The target, anti-sigma F factor antagonist: MLNVECSMNNRSMIIKIQGEIDHHTSEMIREKIDKAYERYNAKNMIFDFSDILFMDSSGIGVIMGRYRNSSQKGGHVAVVHLQPQIERVFQLSGLHKIIHQFDSIDEAIKMLQ

The starting design, an 87-residue minibinder: MPEEVFEFFDFLEDNEDYSLAAELLEFYLIRLEEGKSPEDALKAVEEYVENSGDEELKEWFERNRDLLEKYLIAYGKFLEELKRENQ

A model of the two together, with the target as the first chain:
């Protein structure tokens, strides 16, 4: 079951994704994130993966596209609570070298100021 | 990050056949992890598509061949550079 929750904390939009990111879900995930990002006029994005179940290569595009969007505003993208089951996709894609990784949302917000 | 890598992901988001693109990207990345060069990994993608028996995939690949070859090579070279920079 997929759930995407977007909220704001200090100019950073927190994106919590519960469930799976794959080619079936990725378009809806992108649309929801993009609408919230524009509505909030956010700068940074923080992906909270604490309840992620699965991510294939479609998730690479979700994150990479949002990275571009934030970078155009001078913002940053981070991930917190990266789970073992999606670490391989992160490594294969090079995301682990592009996207900031933190242990918690509070740490991410502090470091992305 | 090279502009072609951003263009690739823009292309993927704009393409109605995103599921087909995601399949080929995953296949390509696995070949790179196995140690293939970007060029050899792309050749493997071409063979995969040819032998797939999936006419939708074949038609989509042929329609986008030049862009896919350009983008996958650029992404593969970017990934090689990332590995060298962090060793």
């Amino acid at each position: 079951m997929l759930n995407v929750e977007c909220s704001m904390n200090n100019r950073s939009m927190i994106i919590k994704i519960q469930g799976e990111i794959d080619h079936h879900t990725s378009e809806m995930i992108r649309e929801k994130i993009d609408k919230a990002y524009e509505r909030y006029n956010a700068k940074n994005m923080i992906f909270d993966f604490s309840d992620i179940l699965f991510m294939d290569s479609s998730g690479i595009g979700v994150i990479m596209g949002r990275y571009r969007n934030s970078s155009q505003k001078g913002g940053h993208v981070a991930v917190v609570h990266l789970q073992p089951q999606i670490e391989r996709v992160f490594q294969l894609s090079g995301l682990h070298k592009i996207i900031h990784q933190f242990d918690s949302i509070d740490e991410a917000i502090k470091m992305l100021q | 990050m090279p502009e072609e890598v951003f263009e690739f992901f823009d292309f993927l988001e704009d393409n109605e056949d995103y599921s087909l693109a995601a399949e080929l990207l995953e296949f390509y990345l696995i070949r790179l992890e196995e140690g293939k060069s970007p060029e050899d990994a792309l050749k493997a993608v071409e063979e995969y598509v040819e032998n797939s028996g999936d006419e939708e995939l074949k038609e989509w690949f042929e329609r986008n061949r030049d862009l896919l070859e350009k983008y996958l090579i650029a992404y593969g070279k970017f990934l090689e550079e990332l590995k060298r920079e962090n060793q």

The site was mostly helical. Target I60, M64, L92 and I98 offered nonpolar surface, and G61 and G94 left room for close packing. Target R30, R66, R68, R88 and K97 added positive charge. The binder met this site with helices 1, 2 and 4.

All structures were computer models, and all effects on binding were predicted from them rather than measured. Each trial mutated the best design so far, called the parent.

## Trial 1: positions 9, 10 and 86

The binder's first mutations were F to M at position 9, D to N at position 10 and N to F at position 86. F9 had rested on target I60, G61 and M64, D10 had formed a salt bridge with target R68, and N86 had touched target K97. The variant ranked far lower and was dropped. It could not be placed reliably on the target, so the lost ring and charge were only possible causes.

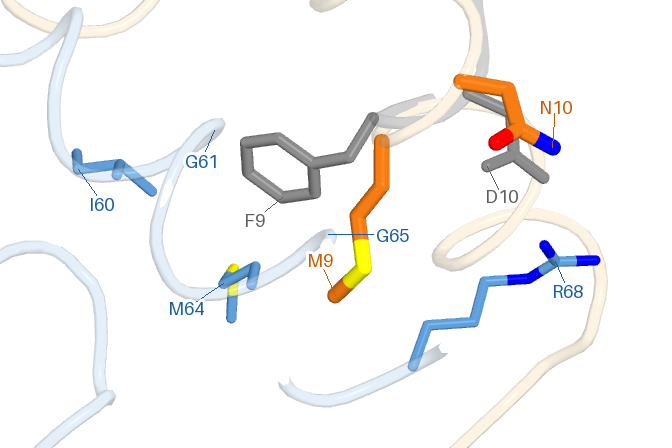
F to M at position 9 and D to N at position 10, with old side chains gray, new ones orange, and target residues including I60, M64 and R68 blue. Throughout, dashed lines are the polar contacts of just the one model drawn; the text counts only contacts that most of the models share.

## Trial 2: position 78

In helix 4, F to W at position 78 enlarged a ring that lay against target I98. This design ranked higher and became the parent. W78 kept that contact and also reached target M64 and G94, so the broader ring probably buried more nonpolar surface.

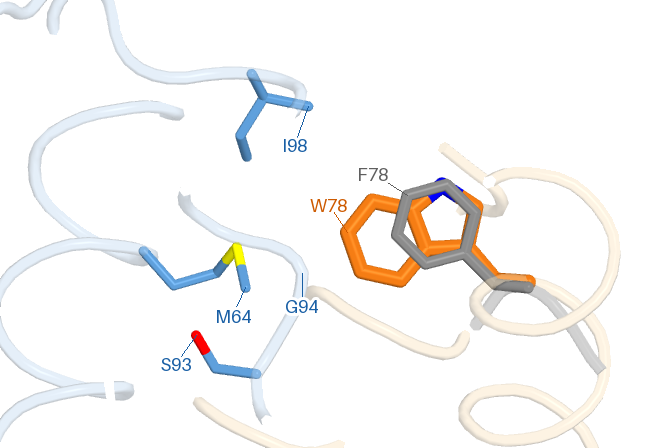
F to W at position 78, with target M64, G94 and I98.

## Trial 3: position 6

F to I at position 6 replaced a helix 1 ring covering target M64, Y67 and R68. The ranking hardly moved, and the parent stayed. I6 only grazed target R68, and binder E3 lost its salt bridge to that arginine. Apparently neither the ring nor that bridge was essential.

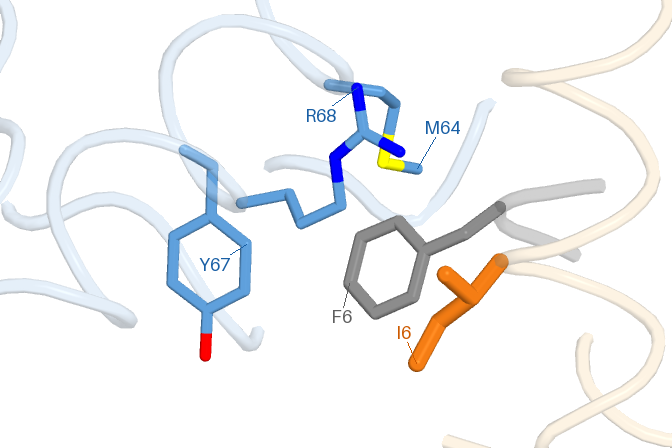
F to I at position 6, with target M64, Y67 and R68.

## Trial 4: positions 3 and 13

E to L at position 3 and E to V at position 13 removed two acids from helix 1. E3 had paired with target R68, and E13 with target R30 and R66. Ranking far lower, the variant was discarded. No dependable model of the complex emerged. Since the E3 bridge had seemed dispensable, losing E13 was the likelier cause, though this was not isolated.

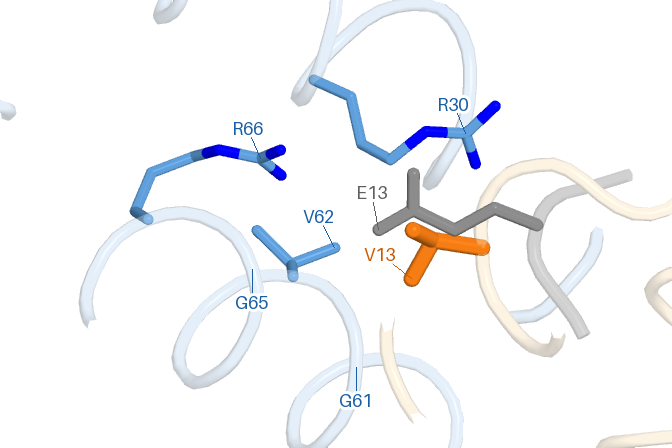
E to V at position 13, with target R30 and R66.

## Trial 5: positions 78 and 82

Helix 4 received W to Y at position 78 and L to Y at position 82. W78 had contacted target M64, G94 and I98, while L82 leaned on target K97. The pair ranked far lower and was not kept. Its position on the target was too uncertain for contacts to explain why.

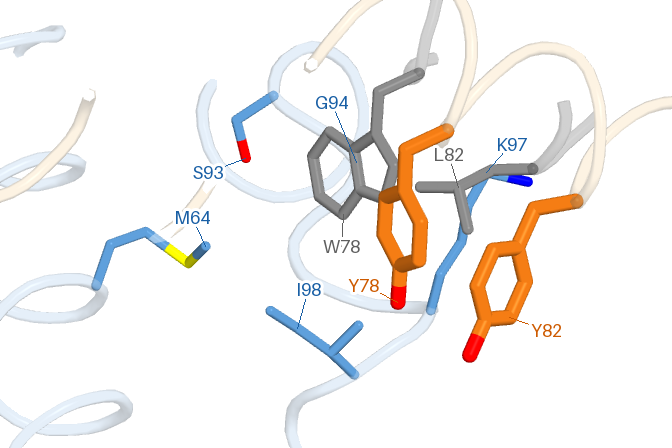
W to Y at position 78 and L to Y at position 82, with target M64, K97 and I98.

## Trial 6: positions 6, 67 and 70

F to E at position 6 came with L to K at position 67 and K to R at position 70. Only F6 had touched the target steadily, at M64, Y67 and R68. The result ranked lower, leaving the parent in place. E6 retained only target R68, with a backbone hydrogen bond, and binder E3, L25 and Y75 each lost a contact. Charge may have suited this partly nonpolar patch poorly, but the two helix 4 mutations could also have mattered.

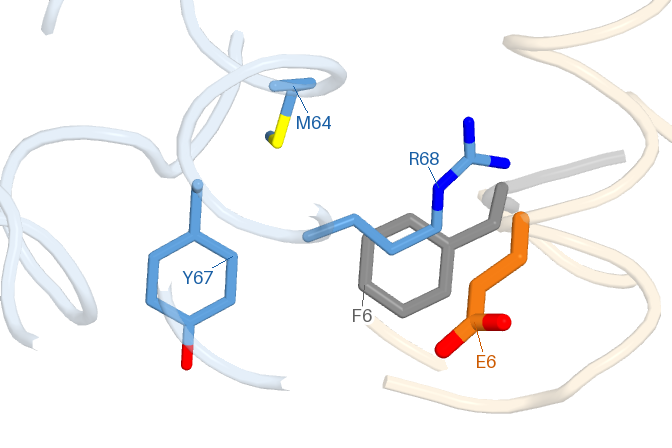
F to E at position 6, with target M64, Y67 and R68.

## Trial 7: position 82

L to Q at position 82 put a polar residue where leucine had met target K97. It ranked about level with the parent and was not adopted. Q82 made the same contact, suggesting that the position did not require a purely nonpolar side chain.

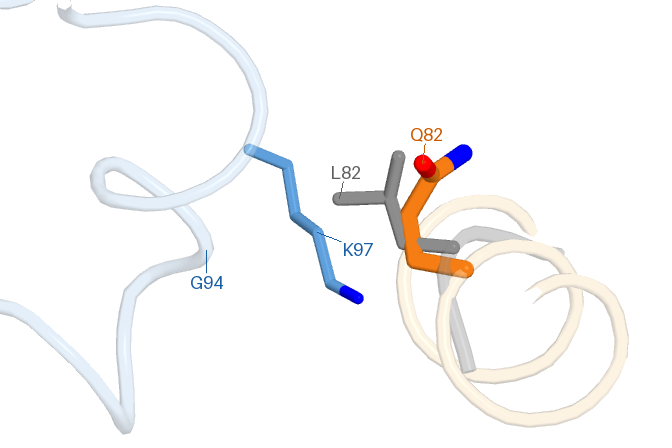
L to Q at position 82, with target G94 and K97.

## Trial 8: positions 30 and 82

I to F at position 30, in helix 2, accompanied L to I at position 82. I30 had only brushed target R88 and L92, and L82 lay against target K97. The combination ranked higher and was carried forward. F30 settled against both of its neighbors, while I82 kept leucine's contact. The ring's longer reach plausibly helped, although neither mutation was tested alone.

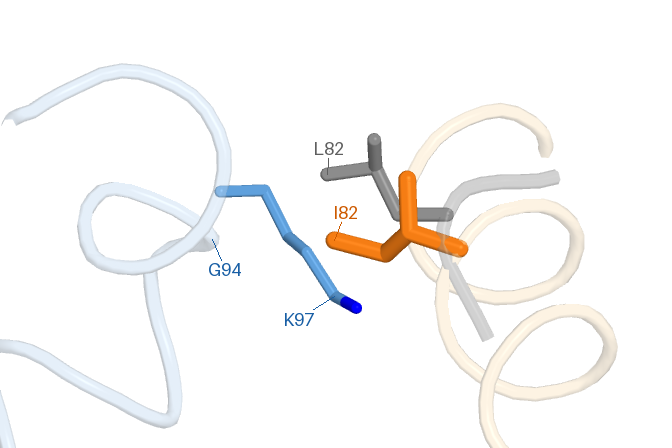
L to I at position 82, with target G94 and K97.

## Trial 9: position 19

S to A at position 19 removed a hydroxyl from a helix 2 residue touching target H23. The rank was essentially unchanged, so serine stayed. A19 held the same contact, and binder Y18 gained a hydrogen bond to the backbone of target S58. The serine hydroxyl seemed to contribute little.

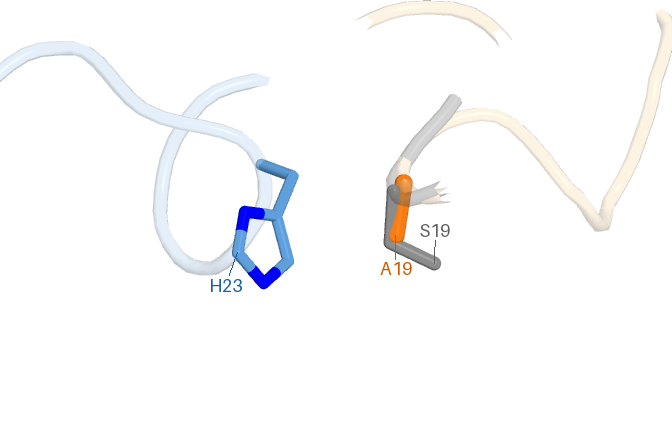
S to A at position 19, with target H23.

## Trial 10: positions 12 and 86

Next came L to M at position 12 and N to D at position 86. L12 had no steady target partner, while N86 hydrogen-bonded to target K97. This variant ranked higher and replaced the parent. D86 formed a salt bridge with target K97 and a hydrogen bond to target H96, and M12 just reached target G61. Binder Y18 gained contacts with target R30, S58 and V62, though some packing elsewhere was lost. Matching the lysine's charge likely helped, but could not be separated from these other shifts.

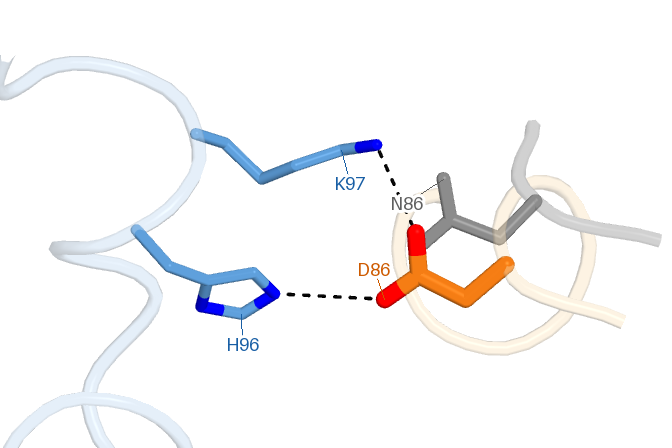
N to D at position 86, with target H96 and K97.

## Trial 11: positions 9, 13 and 19

This trial combined F to I at position 9, E to Y at position 13 and S to Q at position 19. On the target, F9 had covered I60, G61 and M64, E13 had bridged R30 and R66, and S19 had skimmed H23. The design ranked far lower and was set aside. I9 no longer reached target I60, Y13 hydrogen-bonded to target G61 and R66, and Q19 lay against target H23. These new contacts probably could not repay the lost salt bridges and ring.

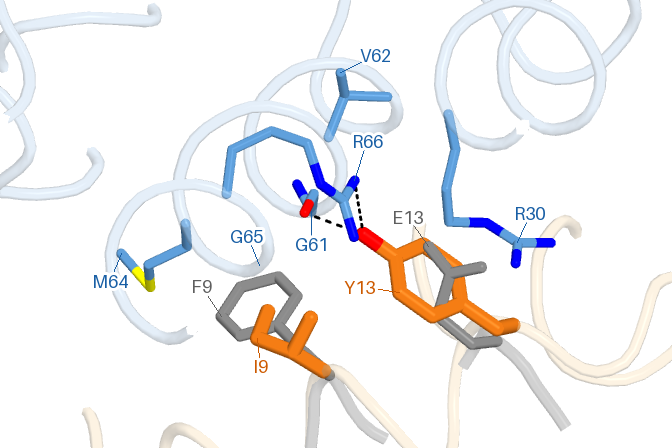
E to Y at position 13 and F to I at position 9, with the old binder overlaid on the new pose, beside target R30, G61, M64 and R66.

## Trial 12: positions 19 and 82

S to Y at position 19 and I to Y at position 82 replaced residues that had grazed target H23 and rested on target K97, respectively. The parent was retained, as the variant ranked far lower. Both tyrosines kept those partners, but binder E13 lost its salt bridge to target R30, and D86 its bond to target H96. The added bulk may have disturbed these polar pairings.

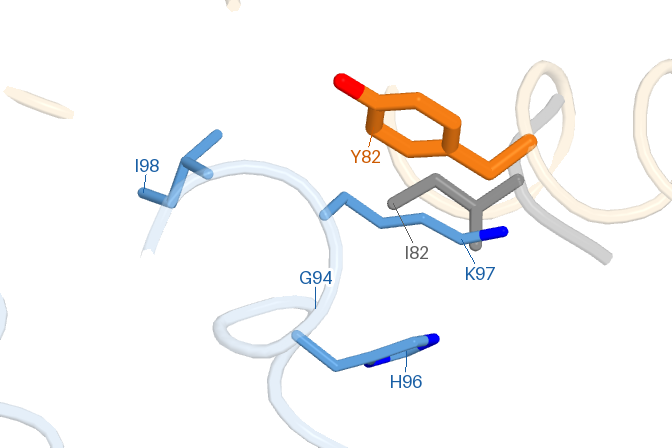
I to Y at position 82, with target H96, K97 and I98.

## Trial 13: positions 6 and 22

F to V at position 6 was paired with A to K at position 22. F6 had contacted target Y67 and R68, and A22 sat against target S57, bonding through its own backbone. Together they ranked far lower and were dropped. V6 kept only target R68. K22 formed a salt bridge with target D56, but binder E13 lost its bridge to target R66, and Y18 lost target R30 and V62. Fitting a long lysine into a close contact may have shifted the binder.

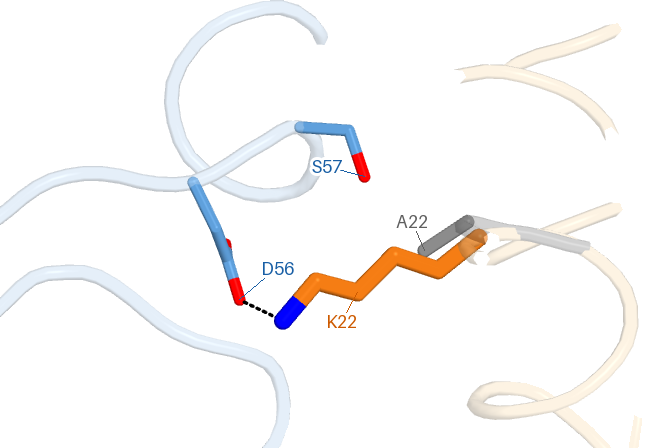
A to K at position 22, with the old binder overlaid on the new pose, beside target D56 and S57.

## Trial 14: positions 17, 33 and 56

The mutations were D to S at position 17, E to A at position 33 and E to K at position 56. Only E33 had steady contacts, bridging to target R88 and touching target L92. The design ranked higher, and all three were kept. A33 retained target L92 without the bridge, while S17 and K56 had no steady partners. Binder N15 gained a hydrogen bond to target R30, F6 regained target M64, and A22 traded its bond to target S57 for contact with S58. The binder may have seated better, but no single cause was evident.

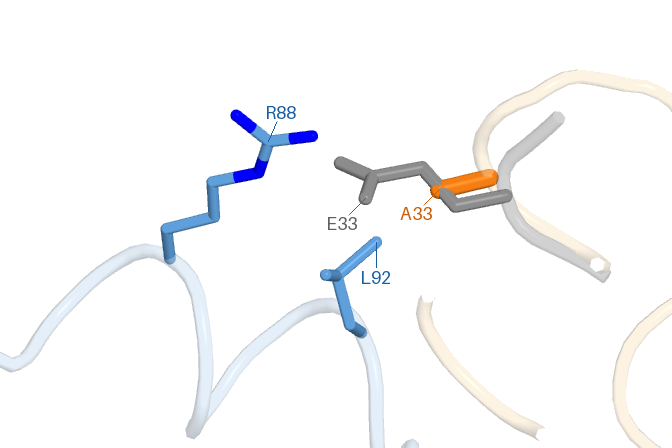
E to A at position 33, with target R88 and L92.

## Trial 15: positions 9 and 29

F to I at position 9 returned, now with L to F at position 29. F9 had lain across target I60, G61 and M64, and L29 against target L92 and S93. This variant ranked lower and was not kept. F29 held the same partners, whereas I9 touched target M64 and R68 but missed I60 and G61. A branched side chain probably covered the surface around glycine less well than a flat ring.

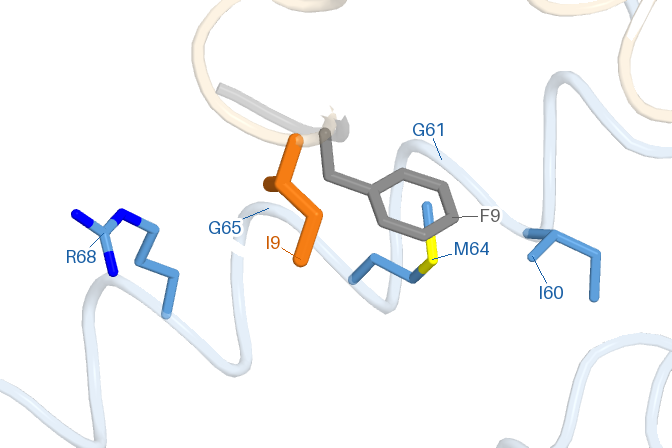
F to I at position 9, with target I60, G61, M64 and R68.

## Trial 16: position 82

I to W at position 82 enlarged the residue lying on target K97. It ranked lower, so isoleucine stayed. W82 found no new partner. Binder A22 regained its bond to target S57, but L25 lost contact there and F6 lost target M64. As with both tyrosine variants at position 82, a large ring may have unsettled the wider interface.

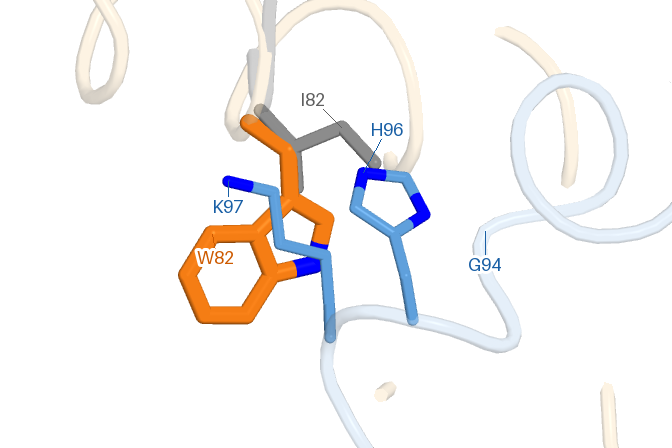
I to W at position 82, with target G94, H96 and K97.

## The best design and what the target favored

The best design came from trial 14 and ranked far higher than the start, with a confidently predicted interface. It carried M12, S17, F30, A33, K56, W78, I82 and D86.

Its sequence: MPEEVFEFFDFMEDNESYSLAAELLEFYLFRLAEGKSPEDALKAVEEYVENSGDEKLKEWFERNRDLLEKYLIAYGKWLEEIKREDQ

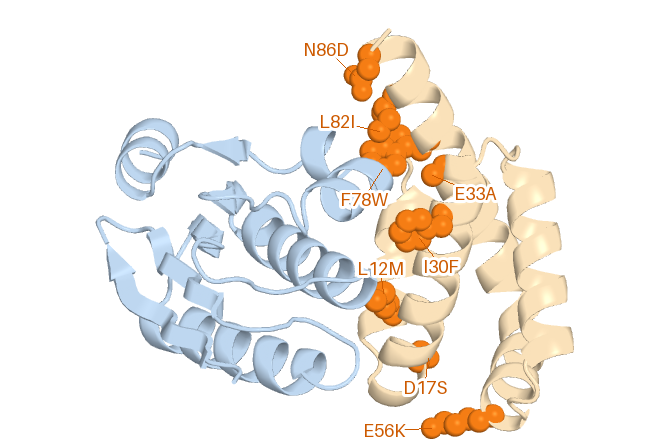
The final complex, with the target pale blue, the binder pale orange and side chains differing from the start as orange spheres.

In helix 1, the predictions favored phenylalanine at position 9 over target I60, G61 and M64, and an acid at 13 between target R30 and R66, although neither was mutated alone. In helix 2, the favored design had Y18 bonded to the target backbone, a small residue at 22, and nonpolar residues at 29, 30 and 33 around target L92. In helix 4, it had Y75 on target S93, a medium-sized residue at 82 and an acid at 86 facing target K97. Tryptophan at 78, beside target G94, was the only gain traced to a single mutation.

The predictions tolerated isoleucine at binder position 6, alanine at 19 and glutamine at 82. They disfavored large rings at 82 and, less certainly, loss of the ring at 9, loss of charge at 13, an acid at 6 or a long side chain at 22.